Researcher: A lone tyrosine stands among the many glutamates of this site on 8-oxo-dGTP diphosphatase from Verrucomicrobiales. The binder is a nanobody, and numbering runs sequentially along each chain, not by an antibody scheme.

Target: MLEVVCAVIVKDGRVLLCRRAAGSHLAGQWEFPGGKVEDGEGPEAALDREIREELGCRVEVGRPFVPVEHHYPEIAIRLRPYRCRLLDGAPEALEHEEIAWFAPGDLAEAGLAGADEGVAAQIGDLSRE

Starting nanobody: QVQLQESGGGLVQAGGSLRLSCAASGRTLSSYNVGWFRQAPGKEREFVAAIDSILGSTKYVDSVKGRFTISRDNSKNTVYLEMNSLKPEDTAVYYCGALYNSKYHGPVFGNYRYWGQGTQVTVSS

Predicted structure:
Amino acid sequence: MLEVVCAVIVKDGRVLLCRRAAGSHLAGQWEFPGGKVEDGEGPEAALDREIREELGCRVEVGRPFVPVEHHYPEIAIRLRPYRCRLLDGAPEALEHEEIAWFAPGDLAEAGLAGADEGVAAQIGDLSRE
Amino acid sequence: QVQLQESGGGLVQAGGSLRLSCAASGRTLSSYNVGWFRQAPGKEREFVAAIDSILGSTKYVDSVKGRFTISRDNSKNTVYLEMNSLKPEDTAVYYCGALYNSKYHGPVFGNYRYWGQGTQVTVSS
Repeated sequence: MLEVVCAVIVKDGRVLLCRRAAGSHLAGQWEFPGGKVEDGEGPEAALDREIREELGCRVEVGRPFVPVEHHYPEIAIRLRPYRCRLLDGAPEALEHEEIAWFAPGDLAEAGLAGADEGVAAQIGDLSRE
Repeated sequence: QVQLQESGGGLVQAGGSLRLSCAASGRTLSSYNVGWFRQAPGKEREFVAAIDSILGSTKYVDSVKGRFTISRDNSKNTVYLEMNSLKPEDTAVYYCGALYNSKYHGPVFGNYRYWGQGTQVTVSS
């Protein structure tokens, strides 16, 4: 089981998605930013590191969502999503093909990959949080 | 933002061996798929070998299987290409490339984003 974290970065009622770089059979699909938890690293620390690496910005890590388990043919992952608020820096596509802000209503049509669909299903009324 | 530097190239006789190194700085390679590519004069860059960041799975072009071995040493932030039984047709500039892969999305072995400067390998007959 691979432990993975992702950020649901919320700004003005929208969430930040990242379009996957070419070079995979899933290239061009959108995903939440994040990555694997490294040995000896806590989930929240991993998320902070991944966001700096991928987007060049800092976020406040807030409440978790329900973890999503997803089974690929060669590995199972447990994706732990966290609600995040942008602290400083403008997000940049440092590792992804592009980034964009999506309204929650557009997430179903974004073509999200694998476990990210389960995260999107948990995103409803962002104004209450 | 990862920077790559190849080393270990040189002149070697057919049947000989070389070990290429791809050393990274700026970021750890643990979150990157790393590949070796080569380009002979007048030809397009071709895939040689790659190693996956998540599972450590490897892939080789058919012409080097059984002769070349890619490996990763995270403690040295370096990926190696061990080249044995070298042939004149292996003569090329060898480049390492890296593609960010911190979340699992299946095997990713093409369209690398970061590149080193290359190291010349010349195999004389």

Modeller: That tyrosine is the target's Tyr72, near Ile75, while Glu50, Glu53 and Glu54 form an acidic patch on a helix. Every structure and binding effect here is computed, not measured. Each mutant is compared with the template, the best design so far.

Researcher: The nanobody's Ser102, in CDR3, hydrogen-bonds to the target's Glu50 and Glu54 and the backbones of Gly34 and Lys36. What does Ser102Lys do?

Modeller: It ranks worse, and no reliable binding pose emerges. Lysine complements the nearby acids in charge, but may be too long for this spot.

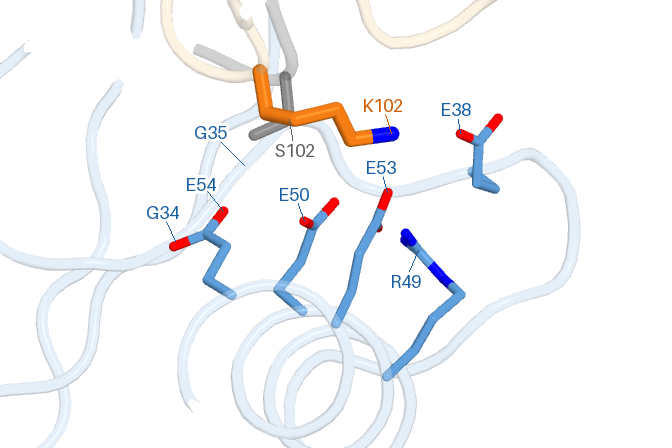
Ser102Lys near the target's Gly34, Glu50 and Glu54, with the old side chain gray, the new one orange and target residues blue. Here and below, any dashes link polar atoms that lie close in one sampled model; only those that persist from model to model count as bonds in the text.

Researcher: Arg113 in CDR3 lies against the target's Glu95 and hydrogen-bonds to the backbones of Ala93, Glu95 and His96. What about Arg113Ala?

Modeller: Predicted affinity is essentially unchanged. Alanine makes no lasting contact, so the arginine's bonds to this loop appear dispensable.

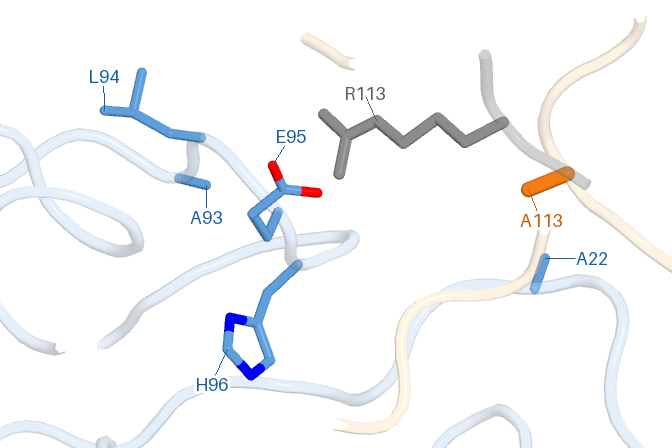
Arg113Ala beside the target's Ala93, Glu95 and His96.

Researcher: Tyr104, also in CDR3, packs against the target's Tyr72, Glu74 and Ile75 and hydrogen-bonds to Glu74. And Tyr104Ala?

Modeller: The predicted effect is strongly negative, and the complex cannot be placed with confidence. A methyl group presumably cannot cover the surface the ring does.

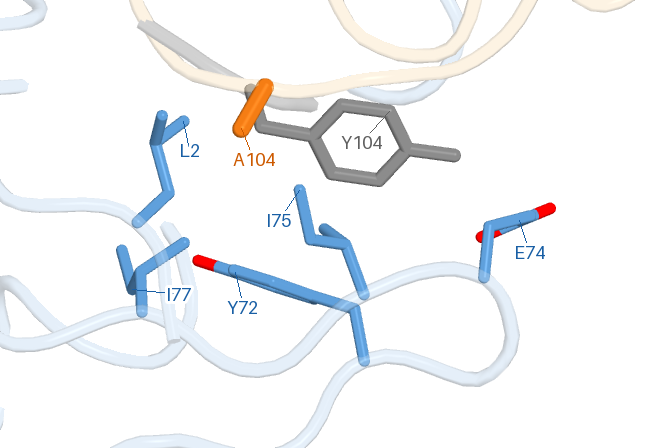
Tyr104Ala with the target's Tyr72, Glu74 and Ile75.

Researcher: The nanobody's Tyr100, in CDR3, hydrogen-bonds to the target's Glu50, Glu53 and Glu54 and rests on Glu54 and Glu95. How does Tyr100Arg fare?

Modeller: It is predicted to improve binding and becomes the template. Arginine keeps the packing and forms salt bridges with the helix glutamates, which probably outweigh repulsion from the target's nearby Arg49. Elsewhere, the nanobody's Ser30 gains a hydrogen bond to Glu38, and its Arg113 loses one to the Glu95 backbone.

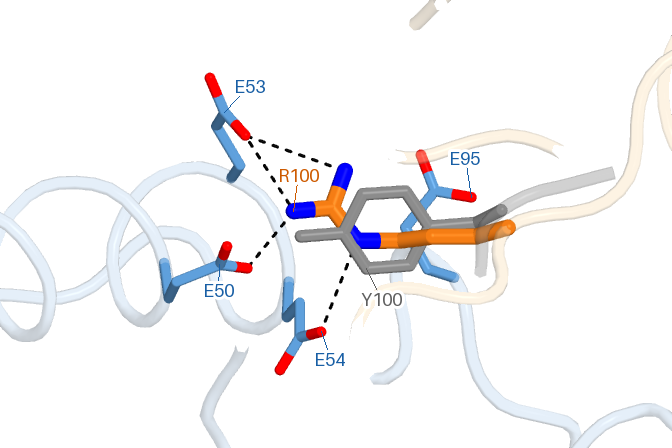
Tyr100Arg among the target's Glu50, Glu53, Glu54 and Glu95.

Researcher: In CDR1, Arg27 touches the target's Glu53, bonds to its backbone and forms a salt bridge with Glu95. What happens with Arg27Tyr?

Modeller: The ranking hardly moves, so Arg27 stays. Tyrosine keeps only the packing on Glu53. New contacts from the nanobody's Gln1 and Thr28 may offset the lost polar ones.

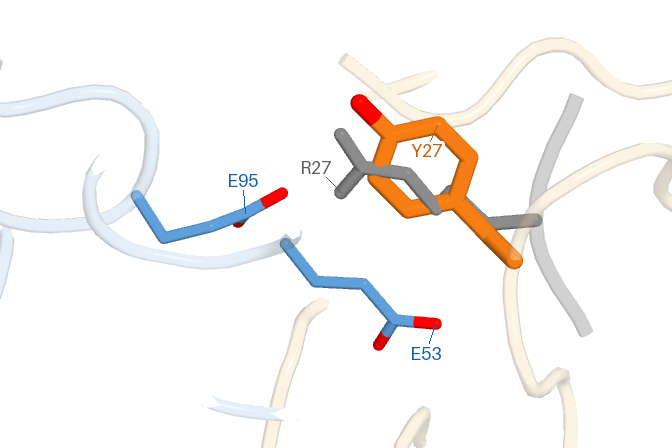
Arg27Tyr next to the target's Glu53 and Glu95.

Researcher: His105 in CDR3 leans on the target's Arg20 and hydrogen-bonds to Glu31 and Asp116. What of His105Thr?

Modeller: The predicted effect is neutral. Threonine still meets Arg20 without those hydrogen bonds, and the nanobody's Asn111 now touches Ala22. The imidazole seems replaceable, but the template keeps it.

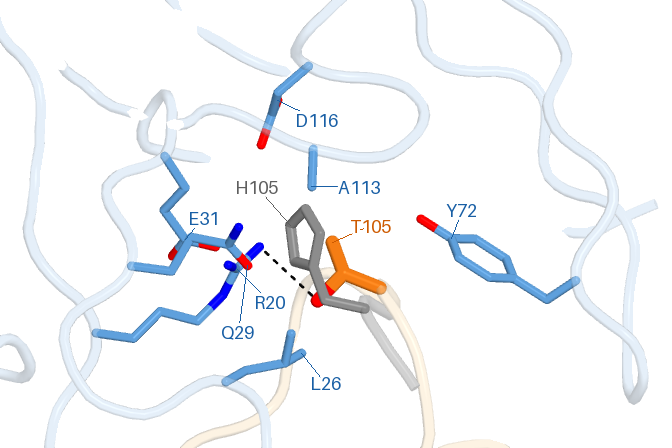
His105Thr near the target's Arg20, Glu31 and Asp116.

Researcher: The nanobody's Tyr114, at the end of CDR3, packs against the target's Glu95 and hydrogen-bonds to it. Does Tyr114Lys matter?

Modeller: It is expected neither to help nor to hurt. Lysine only grazes Leu94 and Glu95, so placing a positive charge near an acid does not guarantee a salt bridge.

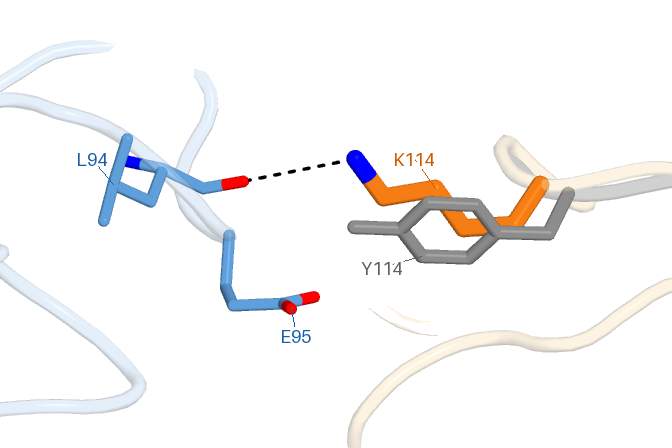
Tyr114Lys beside the target's Leu94 and Glu95.

Researcher: The nanobody's Tyr104 now bonds through its backbone to the target's Tyr72, alongside its packing and its Glu74 hydrogen bond. How about Tyr104Trp?

Modeller: It ranks level with the template, which stays. Tryptophan packs against Tyr72, Glu74 and Ile75 without the hydrogen bonds. Taken with the alanine mutant, this suggests that aromatic bulk matters more than the hydroxyl.

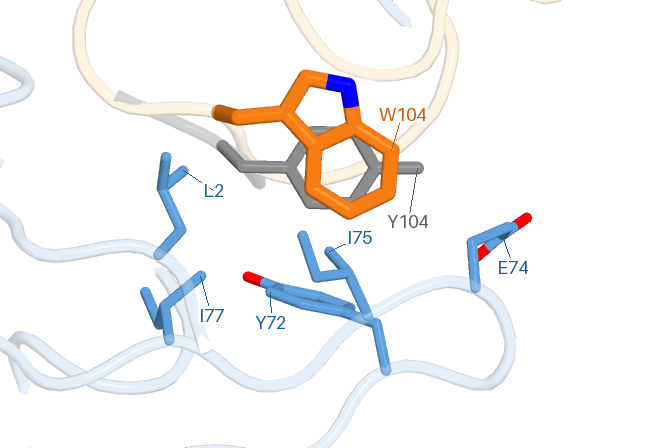
Tyr104Trp with the target's Tyr72, Glu74 and Ile75.

Researcher: The nanobody's Ser102 bonds to the target's Gly34, Lys36 and Glu54, and its Arg113 rests on Glu95. What does Ser102Glu/Arg113Pro give?

Modeller: Predicted affinity is much lower, with no dependable pose. Glutamate would bring bulk and negative charge to an acidic patch, while proline could distort CDR3. Since they come together, neither can be singled out.

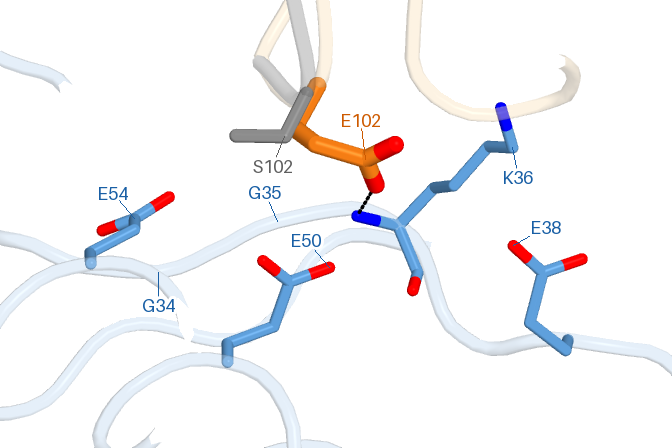
Ser102Glu, from the paired substitution, near the target's Gly34, Lys36, Glu50 and Glu54.

Researcher: Ile54 in CDR2 contacts the target's Leu2 and Lys36, whereas Gly110 in CDR3 has no steady partner. And Ile54Trp/Gly110Asp?

Modeller: This pair ranks better and is carried forward. Tryptophan keeps those contacts and reaches Val4 and Ile75, while aspartate just brushes Gly23 and Ser24. The nanobody's Lys103 and Asn111 gain packing, though its Ser102 loses the backbone bond to Lys36. Wider hydrophobic coverage is a plausible reason, but no mutant separates the substitutions.

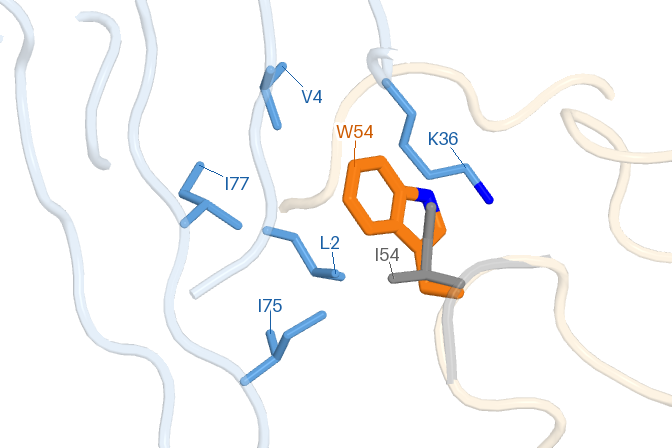
Ile54Trp, from the paired substitution, with the target's Leu2, Val4, Lys36 and Ile75.

Researcher: Lys103 in CDR3 packs against the target's Val4, Glu31, Gly34 and Leu79, hydrogen-bonds to Arg20 and Phe32, and makes a salt bridge with Asp116. What about Lys103Met?

Modeller: Predicted binding is about the same, and lysine stays. Methionine loses the salt bridge but still touches Val4 and Leu79, and its backbone bonds to Arg20 and Glu31. A long, greasy chain may supply much of what this pocket needs.

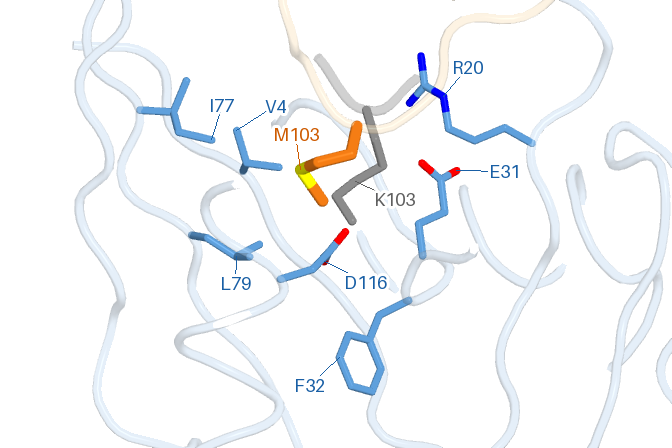
Lys103Met among the target's Val4, Glu31, Leu79 and Asp116.

Researcher: Ser31 in CDR1 makes only faint contact with the target's Glu38 and Glu50. How does Ser31Arg do?

Modeller: There is no clear predicted change, so it is not kept. Arginine forms salt bridges with both acids, but sits near the target's Arg49, and the nanobody's Ser30 loses its bonds to Lys36 and Glu38. Gains and losses may cancel.

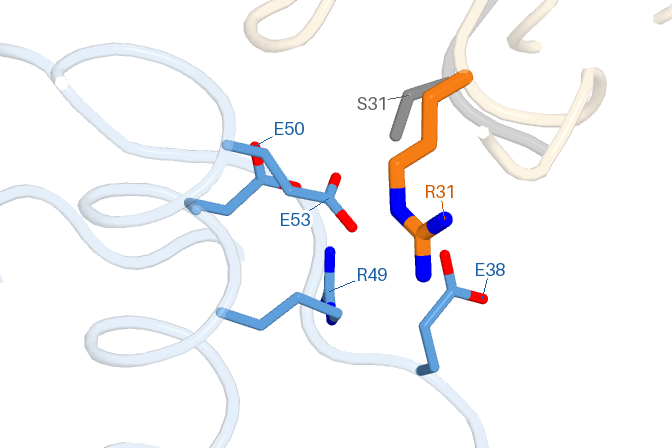
Ser31Arg near the target's Glu38, Arg49 and Glu50.

Researcher: What about Ser31Arg/Lys103Met together, replacing both that lightly engaged serine and the lysine paired with the target's Asp116?

Modeller: The combination is predicted to impair binding. Arg31 pairs with the target's Glu50 alone, still near Arg49, and Met103 keeps hydrophobic contacts without the salt bridge. The nanobody's Ser30 and Ser53 lose their backbone bonds to Lys36, and its Asn101 loses a bond to Arg20. Losses tolerable separately may add up.

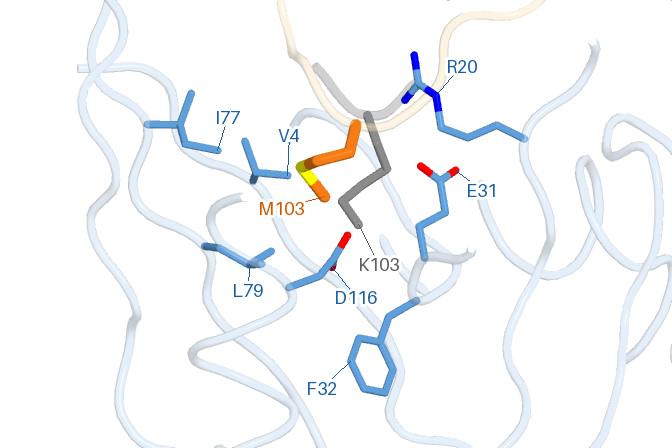
Lys103Met, from the paired substitution, with the target's Val4, Glu31, Leu79 and Asp116.

Researcher: Asn33 in CDR1 has no consistent contact with the target. What does Asn33Asp do?

Modeller: It leaves the ranking where it is. Aspartate finds no partner either, so the charge is probably too remote to matter.

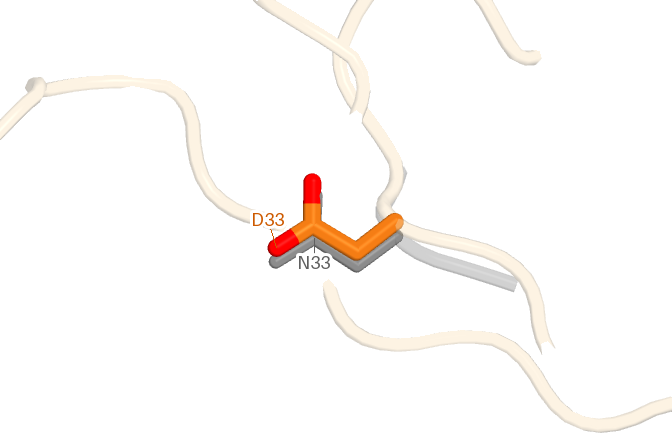
Asn33Asp, with no target residue close enough to draw.

Researcher: The nanobody's Ser102 now hydrogen-bonds to the target's Glu54 and the Gly34 backbone. And Ser102Thr?

Modeller: Predicted affinity holds steady, and serine remains. Threonine bonds to Glu31 instead and packs against Glu54 and His96, while the nanobody's Asn101 and Lys103 lose contacts with Arg20 and Gly34, respectively. There seems to be room for an extra methyl group.

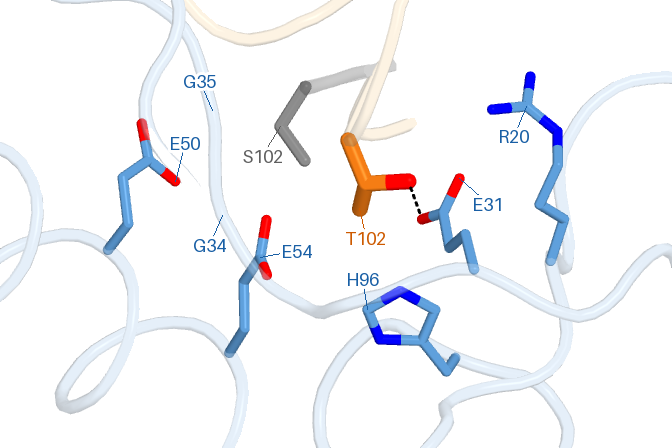
Ser102Thr near the target's Glu31, Gly34, Glu54 and His96.

Researcher: Leu55 in CDR2 sits against the target's Glu74 and Ile75. How does Leu55Val compare?

Modeller: The predicted effect is positive, making this the new template. Valine touches the same residues, so the contacts do not explain the gain.

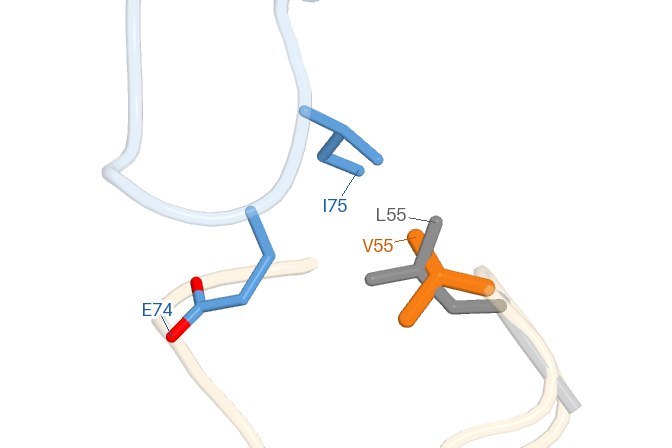
Leu55Val beside the target's Glu74 and Ile75.

Researcher: Gly106 in CDR3 only skims the target's Glu74. What happens with Gly106Phe?

Modeller: It is expected to hurt badly. The ring scarcely reaches Arg20 and His25. The nanobody's Tyr104 and His105 lose hydrogen bonds to Glu74 and Tyr72, respectively, although its Ser57 gains one to Glu74. Glycine may permit a loop shape that a bulky residue disrupts.

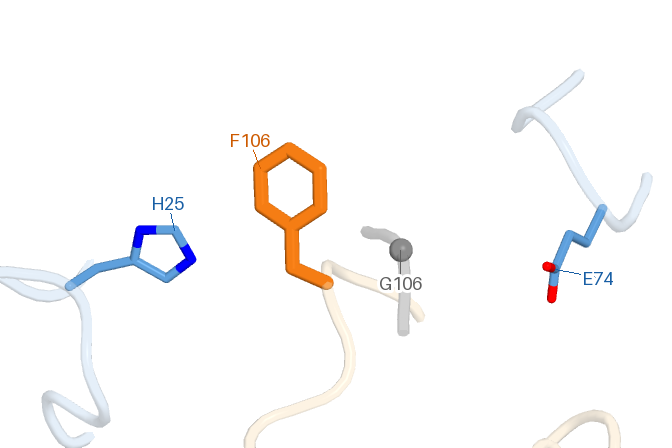
Gly106Phe near the target's His25 and Glu74.

Researcher: In this template, the nanobody's Ser102 hydrogen-bonds to the target's Glu54. What does Ser102Lys do here?

Modeller: It ranks far worse. Lysine does form salt bridges with Glu50, Glu53 and Glu54, but the nanobody's Lys103 loses packing against Gly34 and Leu79, and its Asp110 loses a bond to the Ser24 backbone. The long chain probably displaces the loop and competes with Arg100 for the same acids. Added salt bridges need not mean higher predicted affinity.

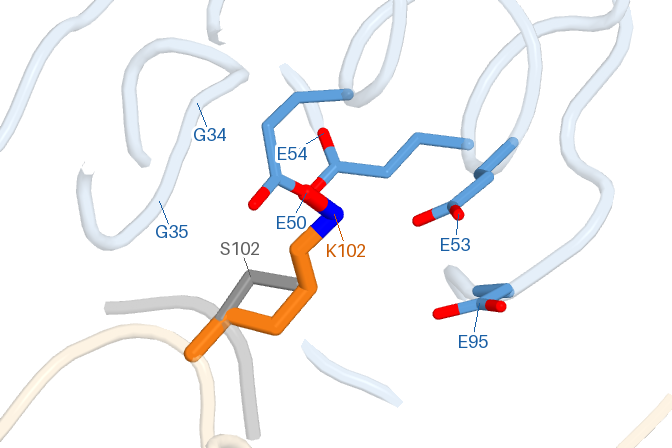
Ser102Lys among the target's Glu50, Glu53 and Glu54.

Researcher: Which design comes out best overall?

Modeller: The one carrying Ile54Trp/Leu55Val/Tyr100Arg/Gly110Asp. It ranks far better than the start, with a confidently predicted interface in which its Asp110 hydrogen-bonds to the target's Ser24.

Final nanobody: QVQLQESGGGLVQAGGSLRLSCAASGRTLSSYNVGWFRQAPGKEREFVAAIDSWVGSTKYVDSVKGRFTISRDNSKNTVYLEMNSLKPEDTAVYYCGALRNSKYHGPVFDNYRYWGQGTQVTVSS

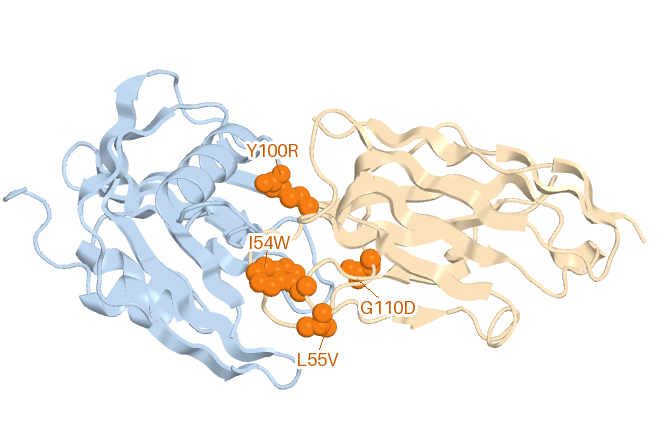
The whole final complex, with the target pale blue, the nanobody pale orange and side chains that differ from the start as orange spheres.

Researcher: So what does this target want from a binder?

Modeller: The predictions favor an interface centred on CDR3. They favor arginine at nanobody position 100, facing the target's Glu50, Glu53 and Glu54, a small hydroxyl side chain at 102, and a large aromatic at 104 against Tyr72 and Ile75. Position 103 accepts a long chain, lysine or methionine, beside the target's Val4 and Leu79.

In CDR2 they favor valine over leucine at 55. Tryptophan at 54, over the target's Leu2 and Val4, is supported only together with aspartate at 110. Nanobody positions 27, 33, 105, 113 and 114 each tolerate the single substitution tried.

The predictions argue against lysine at 102, alanine at 104 and phenylalanine in place of Gly106, and against the pairs Ser102Glu/Arg113Pro and Ser31Arg/Lys103Met. Positive charge is expected to help on this acidic surface only where it fits without costing neighbouring contacts.